The target was the phage tail fibre protein N-terminal domain-containing protein from Phaeobacter.

Target sequence: MSEPYGFLTNKGRQLEAAALANGTALNVAEIAWGTGARAITGGETSLENETGRAPVIASGIHPDNSSVAFFRHDFAAQDGPYIISEAGLFDAAGNMLAIVTYPVPMPKPLNFALTFDIMVAFSDLENLNINVLTPGSLVPEERRIDTGSGLVGGGDLSGNLNLSLDPGALQTMNDTEHLAMIAGA

Starting minibinder: SILEDIIRNTLGIEVLSSQTLKVKGDPNMETEIFEMKKDGKEYLLIFILKRKGDIVYVRAYQLDL

The two are predicted to dock like this:
Amino acid sequence: MSEPYGFLTNKGRQLEAAALANGTALNVAEIAWGTGARAITGGETSLENETGRAPVIASGIHPDNSSVAFFRHDFAAQDGPYIISEAGLFDAAGNMLAIVTYPVPMPKPLNFALTFDIMVAFSDLENLNINVLTPGSLVPEERRIDTGSGLVGGGDLSGNLNLSLDPGALQTMNDTEHLAMIAGA
Amino acid sequence: SILEDIIRNTLGIEVLSSQTLKVKGDPNMETEIFEMKKDGKEYLLIFILKRKGDIVYVRAYQLDL
């Protein structure tokens, strides 16, 4: 069981390498999303069918994979509706840094305020300095499924999970973000 | 649900199972879990929902099984 990760484009890899070699930051500005379904080759400079774009508002290191970072956009209730099958990460100069595709499109209907993270794998994230141009970004993201909330077969996302309803264990969840932080499982 | 209707009818994706889990003691919070099949592969979509007035706050996850 695994999450879809975004992959650096050829340009993104060049910029990562330059940032590492020079001790400078990789600058991240925007997330774009769309309805494309093309196979990723690495040479992409744009989404296949971009339907929207917004500044990244937060980033962090994936709690279960130190080579993966997340980049966040929050959709407001009135945004869209959207169907999201691809997403991309861009710097301020308009270079596409990374691209991800989602085998099953993710719906964003009206009246749903959706927190949207893309996960991007880097070759040397431990030594990479990432700068998000939107101020105030910074929260570690927990990526686990906790079966004490009515699901059975939970655990971290490092392996296959079987999830089912635990009829005797349903409880109040006091914090939607807590469960969402572990759903990287 | 709205999400199930979109997945089945707008996206046309085969849903193998769907479940809604209530959070004990919070009537405004639930988790919707969809097991789906596409192109011979199985996927899990998990939506964690909290209703506040007319707005549903949601986190969504997709897992490749």

All structures and binding effects here were computed, and only experiments could confirm them.

Step 1 made the edits I48N and D54Y in the starting design, the first incumbent. I48, on strand 3, had no stable partner, and loop residue D54 grazed target N111. With these edits, predicted affinity fell. The pose shifted, N48 brushed target M173, and Y54 still only grazed N111. Asparagine suits a strand less well than isoleucine, which may have mattered, though the edits were not separated.

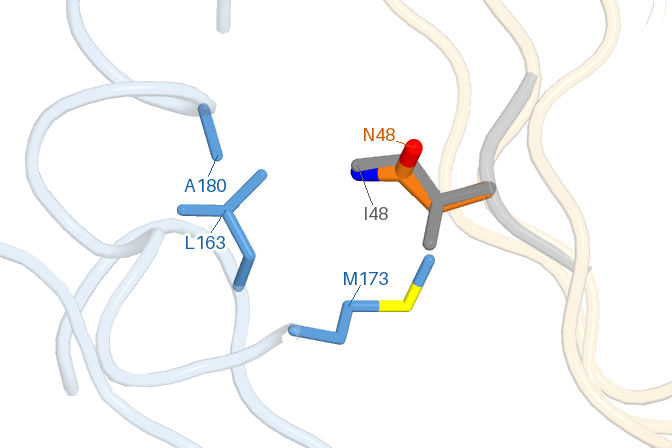
I48N near target L163, M173 and A180, with the old binder laid onto the new pose, the old side chain gray, the new one orange and target residues blue. Only one of the repeated predictions is pictured each time, with dashes for its possible hydrogen bonds; a bond that most other predictions lack is treated as absent in the text.

Step 2 paired V23K with L49A. V23, on strand 1, rested against target T172, while L49, on strand 3, lightly touched target F112. The binder was now predicted to bind far less readily. K23 lay against target G148 and made a backbone hydrogen bond to S149, but binder residues A49 and I2 both lost touch with F112. Shrinking the leucine may have loosened the packing around that aromatic ring.

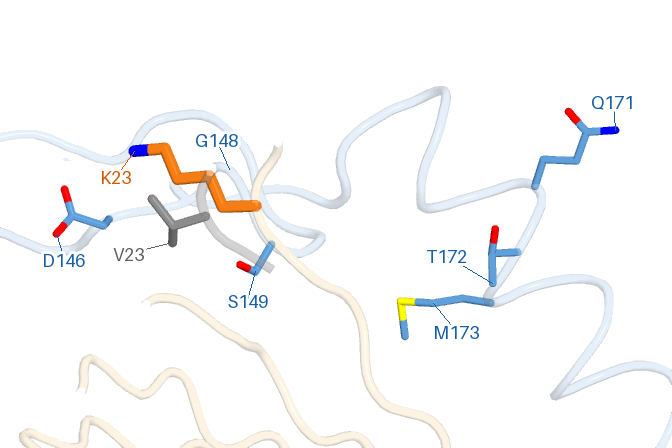
V23K with target G148, S149 and T172.

Step 3 combined T20V, at a strand 1 position without lasting contacts, with V58I on strand 4. V58 lay against target F112 and L114 and paired its backbone with A113 and T115. The change seemed to hurt modelled binding. I58 kept those contacts, but the pose moved and binder I2 left target P109. Either edit could have caused the displacement.

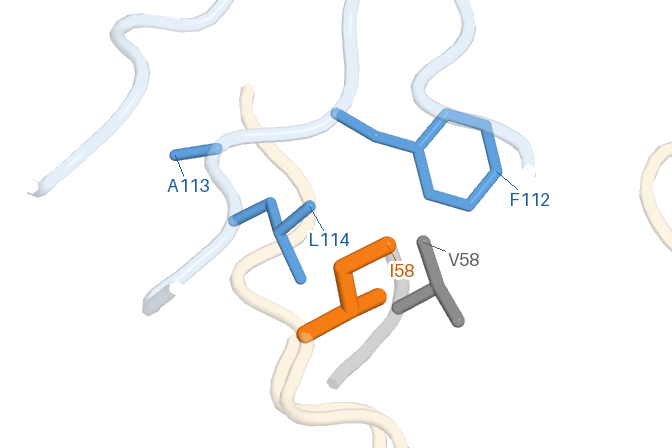
V58I beside target F112, A113 and L114.

Step 4 introduced I33L on strand 2 and K50D on strand 3, where neither original residue engaged the target steadily. Compared with the incumbent, this binder showed a large loss of predicted affinity. It took a different pose, with L33 just reaching target M173 and D50 lacking a partner. The charge reversal might have favored another arrangement, but the local contacts did not explain the loss.

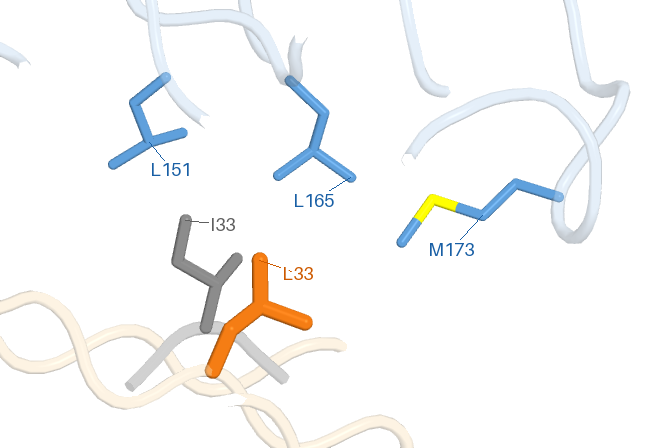
I33L with target L151, L165 and M173.

Step 5 tried L21V and D54K. L21, on strand 1, had no persistent contact, and D54 sat at the fringe of target N111. The expectation from the model was much weaker binding. The variant could not be placed reliably on the target, leaving no contacts to interpret and no way to apportion blame.

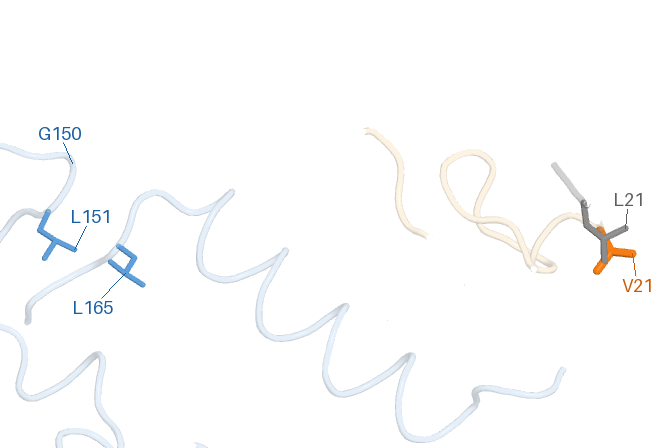
L21V with target G150, L151 and L165.

Step 6 made V23A alone, trimming the side chain that met target T172. The variant was classed as roughly preserving predicted affinity. The pose shifted and A23 held no steady contact, so the valine's packing appeared dispensable here. This suggested that the loss in step 2 owed more to the incoming lysine or to L49A than to removing valine.

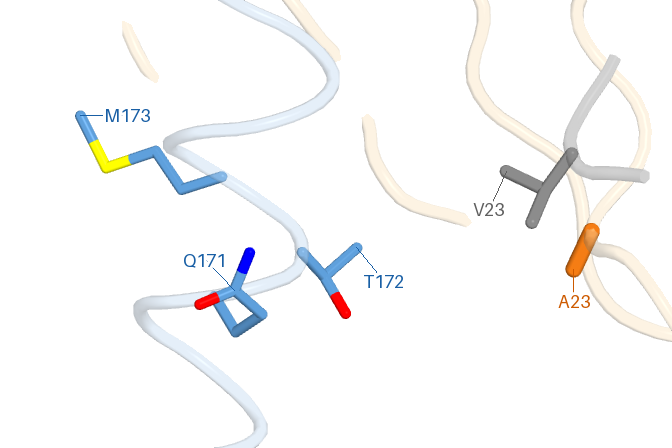
V23A near target Q171, T172 and M173.

Step 7 joined I6T to R59Q. I6, on helix 1, leaned on target P107 and P109. R59, on strand 4, lay against target T115 and formed a salt bridge with D117, though close to the like charge of R72. With these edits, computed affinity dropped. T6 only skimmed P107 and Q59 only skimmed T115, while binder T10 picked up target I83. Losing the nonpolar cover on the prolines, the arginine's contacts, or both probably outweighed that gain.

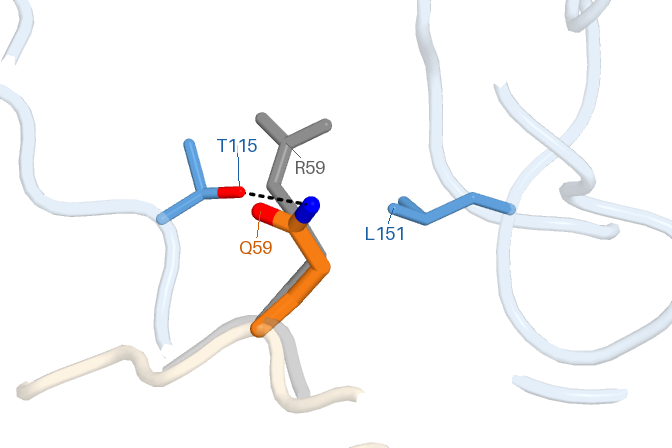
R59Q with target T115 and L151, the old binder laid onto the new pose.

Step 8 placed Q19T on strand 1, where glutamine had no regular target partner. The binder was predicted to bind about as before. The pose moved, but T19 found no partner either. Threonine generally suits strands, yet that preference apparently added little at a position outside the interface.

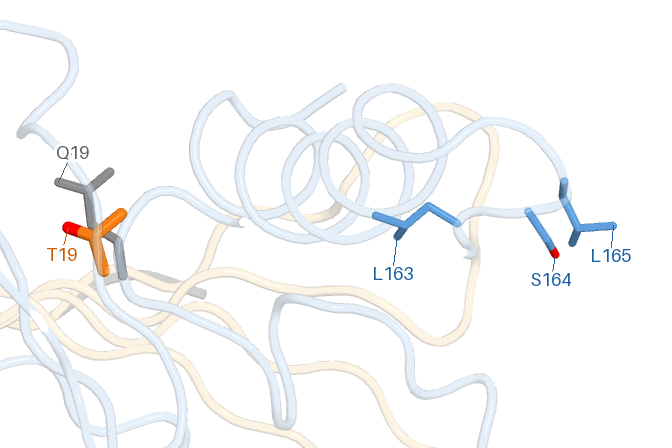
Q19T with target L163, S164 and L165.

Step 9 made G25T, replacing a loop glycine that had no sustained contact. The change seemed to do little to modelled binding. T25 also stayed unengaged in the shifted pose. Glycine permits backbone shapes that threonine resists, so this loop probably did not depend on that freedom.

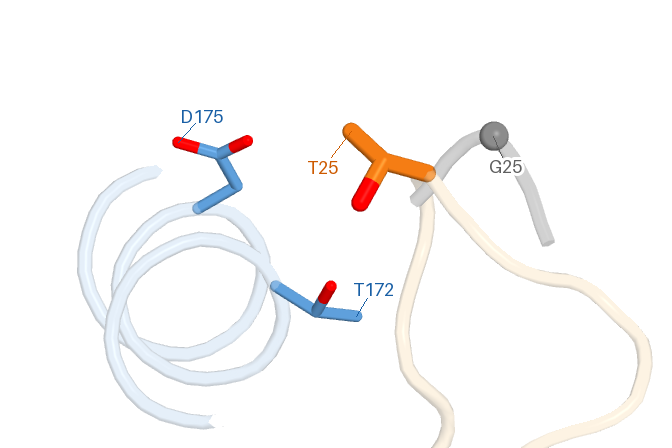
G25T with target T172 and D175.

Step 10 edited two loop positions, I13V and D26N. I13 brushed target V104 and P105, and D26 had no stable contact. Relative to the incumbent, the variant lost predicted affinity. V13 settled against V104 and N26 remained free, but binder I2 came away from target P109. As in step 3, a looser hold by the helix was a plausible cause.

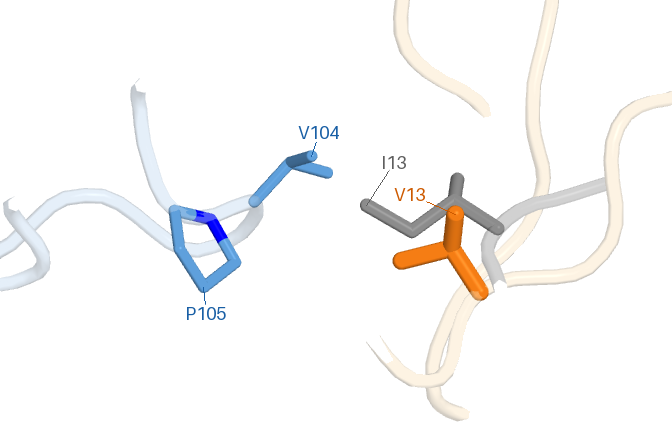
I13V beside target V104 and P105.

Step 11 made D64S at the end of strand 4, where the aspartate's backbone was hydrogen-bonded to that of target S2. The prediction was that it strengthened binding, and this variant became the incumbent. In the shifted pose, S64 merely grazed target M1, so its contacts did not explain the gain. One possibility was that removing a negative charge suited a stretch of target that included the acidic E3.

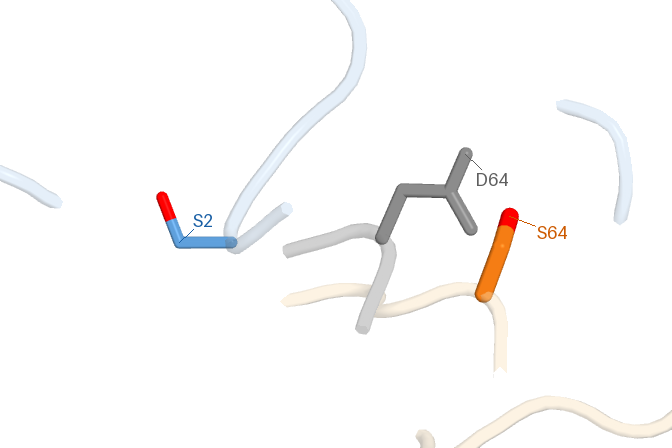
D64S beside target S2.

Step 12 added Q19H to the D64S incumbent, again replacing a glutamine without a steady partner. The variant was rated about equal in computed affinity. H19 stayed out of the interface, although the pose adjusted and binder L49 settled onto target F112. Together with step 8, this suggested that position 19 was tolerant.

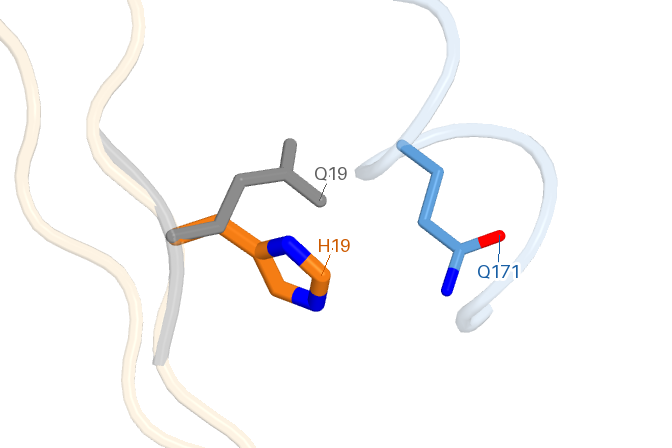
Q19H with target Q171, the old binder laid onto the new pose.

Step 13 tested Y43V on strand 3, where tyrosine covered target P103 and V104. With this edit, predicted affinity declined. V43 reached only V104, and binder K38 gave up its hydrogen bond to the P103 backbone to lie against target V104 and P105. Here a single edit was responsible. The broad ring probably spanned a patch that valine was too short to cover, and may also have helped position the lysine.

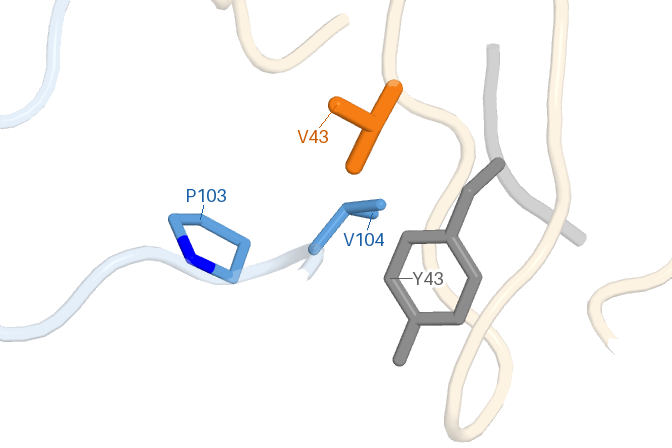
Y43V beside target P103 and V104.

Step 14 combined R59A and Q62M on strand 4. R59 touched target T115 and bridged to D117 near R72, while Q62 lay against target V104 and hydrogen-bonded to its backbone. The binder was now expected to bind much less readily. A59 had no lasting contact, and M62 spread over target Y102, P103 and V104 without the hydrogen bond. The added nonpolar packing apparently could not replace the interactions lost at the two positions.

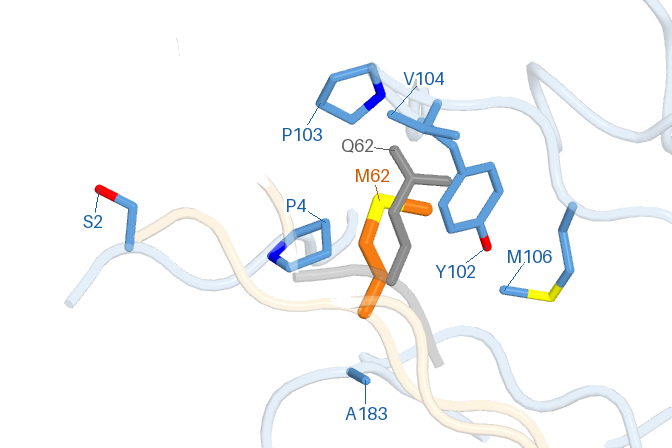
Q62M among target Y102, P103 and V104.

Step 15 changed the same pair with R59D and Q62L, again replacing the arginine bridged to target D117 and the glutamine bonded to target V104. The change appeared to harm predicted binding. D59 hydrogen-bonded to target T115, L62 met target P4, P103 and V104, and binder F47 gained target M106. However, binder M29 and Y57 left target I145 and R143, respectively. An acid could suit nearby R72 while repelling D117, and its new hydrogen bond might partly explain a milder loss than in step 14.

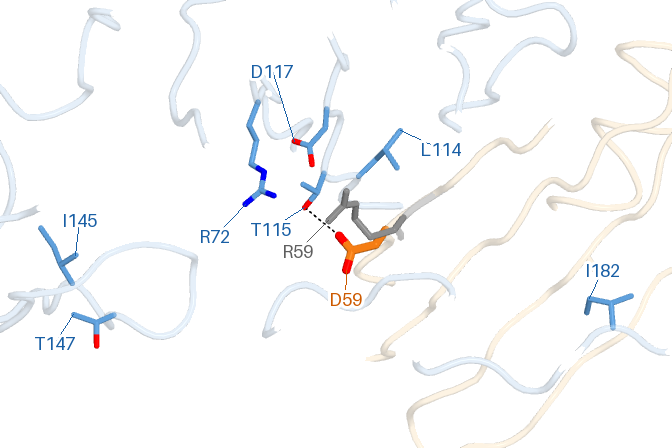
R59D among target R72, T115 and D117.

Step 16 brought together D54N and V58L. D54 skimmed target N111, and V58 sat against target F112 and L114 with backbone bonds to A113 and T115. Against the incumbent, the variant showed essentially no change in predicted affinity. Both new residues kept those contacts, although binder M29 and I48 left target I145, and binder Y57 left target R143. Position 58 seemed able to house a larger aliphatic side chain, so size alone was an unlikely explanation for step 3.

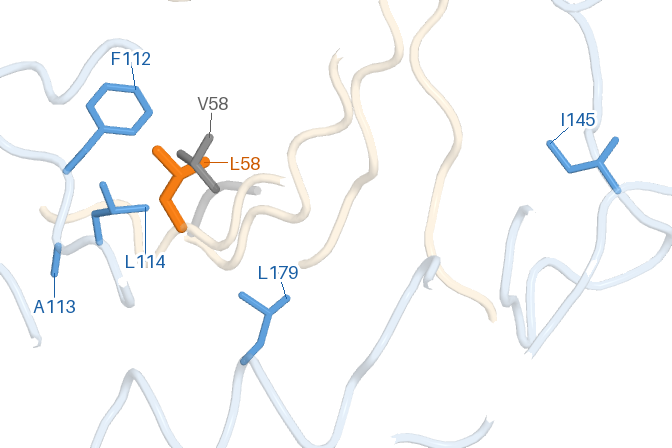
V58L with target F112, A113, L114 and I145.

Step 17 made T31V on strand 2 and Y61F on strand 4. T31 had only slight contact with target L151, as did Y61 with target E3 and I182. The model pointed to stronger binding, and both edits joined D64S in the incumbent. With a shift in pose, V31 nestled against L151 and F61 against target L170. Each edit removed a hydroxyl while keeping a similar shape, which probably suited these nonpolar leucines, though neither could be credited alone.

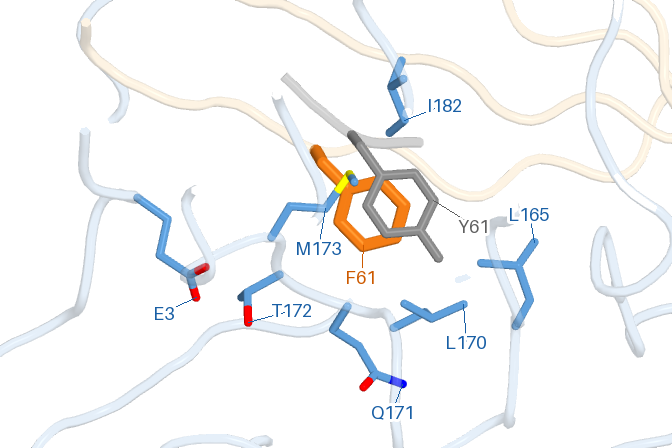
Y61F with target E3, L170 and I182.

Step 18 applied L21F and I55R. In this incumbent, L21 rested on target L151, and I55, on strand 4, rested on target A77. The variant was classed as sharply lowering predicted affinity. No trustworthy pose emerged, so any reason remained conjecture: the ring may have crowded L151, or arginine may have brought charge into a small nonpolar contact.

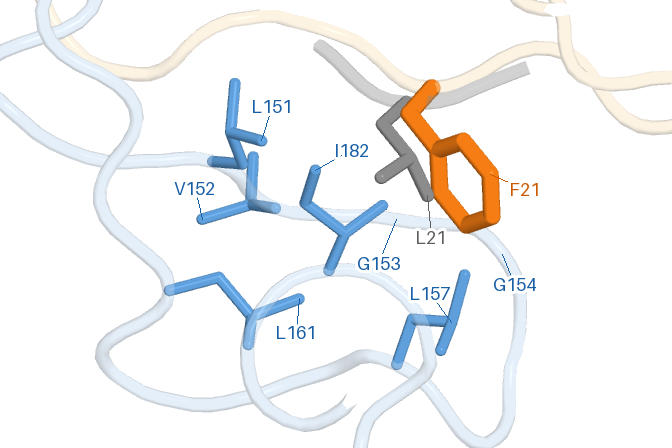
L21F with target L151, V152 and G153, the variant laid onto the earlier design's pose.

The best design overall came from step 17. It carried T31V, Y61F and D64S, had a confidently modelled interface, and was predicted to bind far better than the start.

Final sequence: SILEDIIRNTLGIEVLSSQTLKVKGDPNMEVEIFEMKKDGKEYLLIFILKRKGDIVYVRAFQLSL

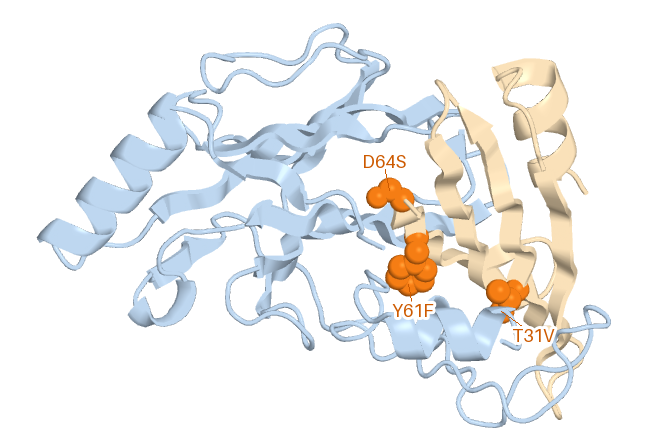
The whole final complex, with the target pale blue, the binder pale orange and side chains that differ from the start as orange spheres.

Taken together, the predictions favored a binder that paired strand 4 with target N111 to T115 through the backbones of V56 and V58, with leucine also tolerated at 58. Aliphatic side chains at binder positions 2, 3, 6 and 11 covered target P105, P107, P109 and F112. Around target P103 and V104, the preferred arrangement had a large ring at position 43 and hydrogen-bond donors at 38 and 62. Arginine remained the safest choice at 59, although it was never edited alone and its salt bridge was absent from the final model.

The target's loops appeared to favor nonpolar partners: binder L21, V23 and V31 against L151, I48 against I145, L163 and L165, and F61 against L170. At position 64, neutral serine was preferred to aspartate and hydrogen-bonded to target S2 in the final model, while positions 19 and 25 mattered little. The predictions argued against shrinking Y43 to valine. Less certainly, because the edits came in pairs, they also disfavored polar residues at 6 and 48, alanine at 49, replacing L21, and new or reversed charges at 23, 50, 54 and 55.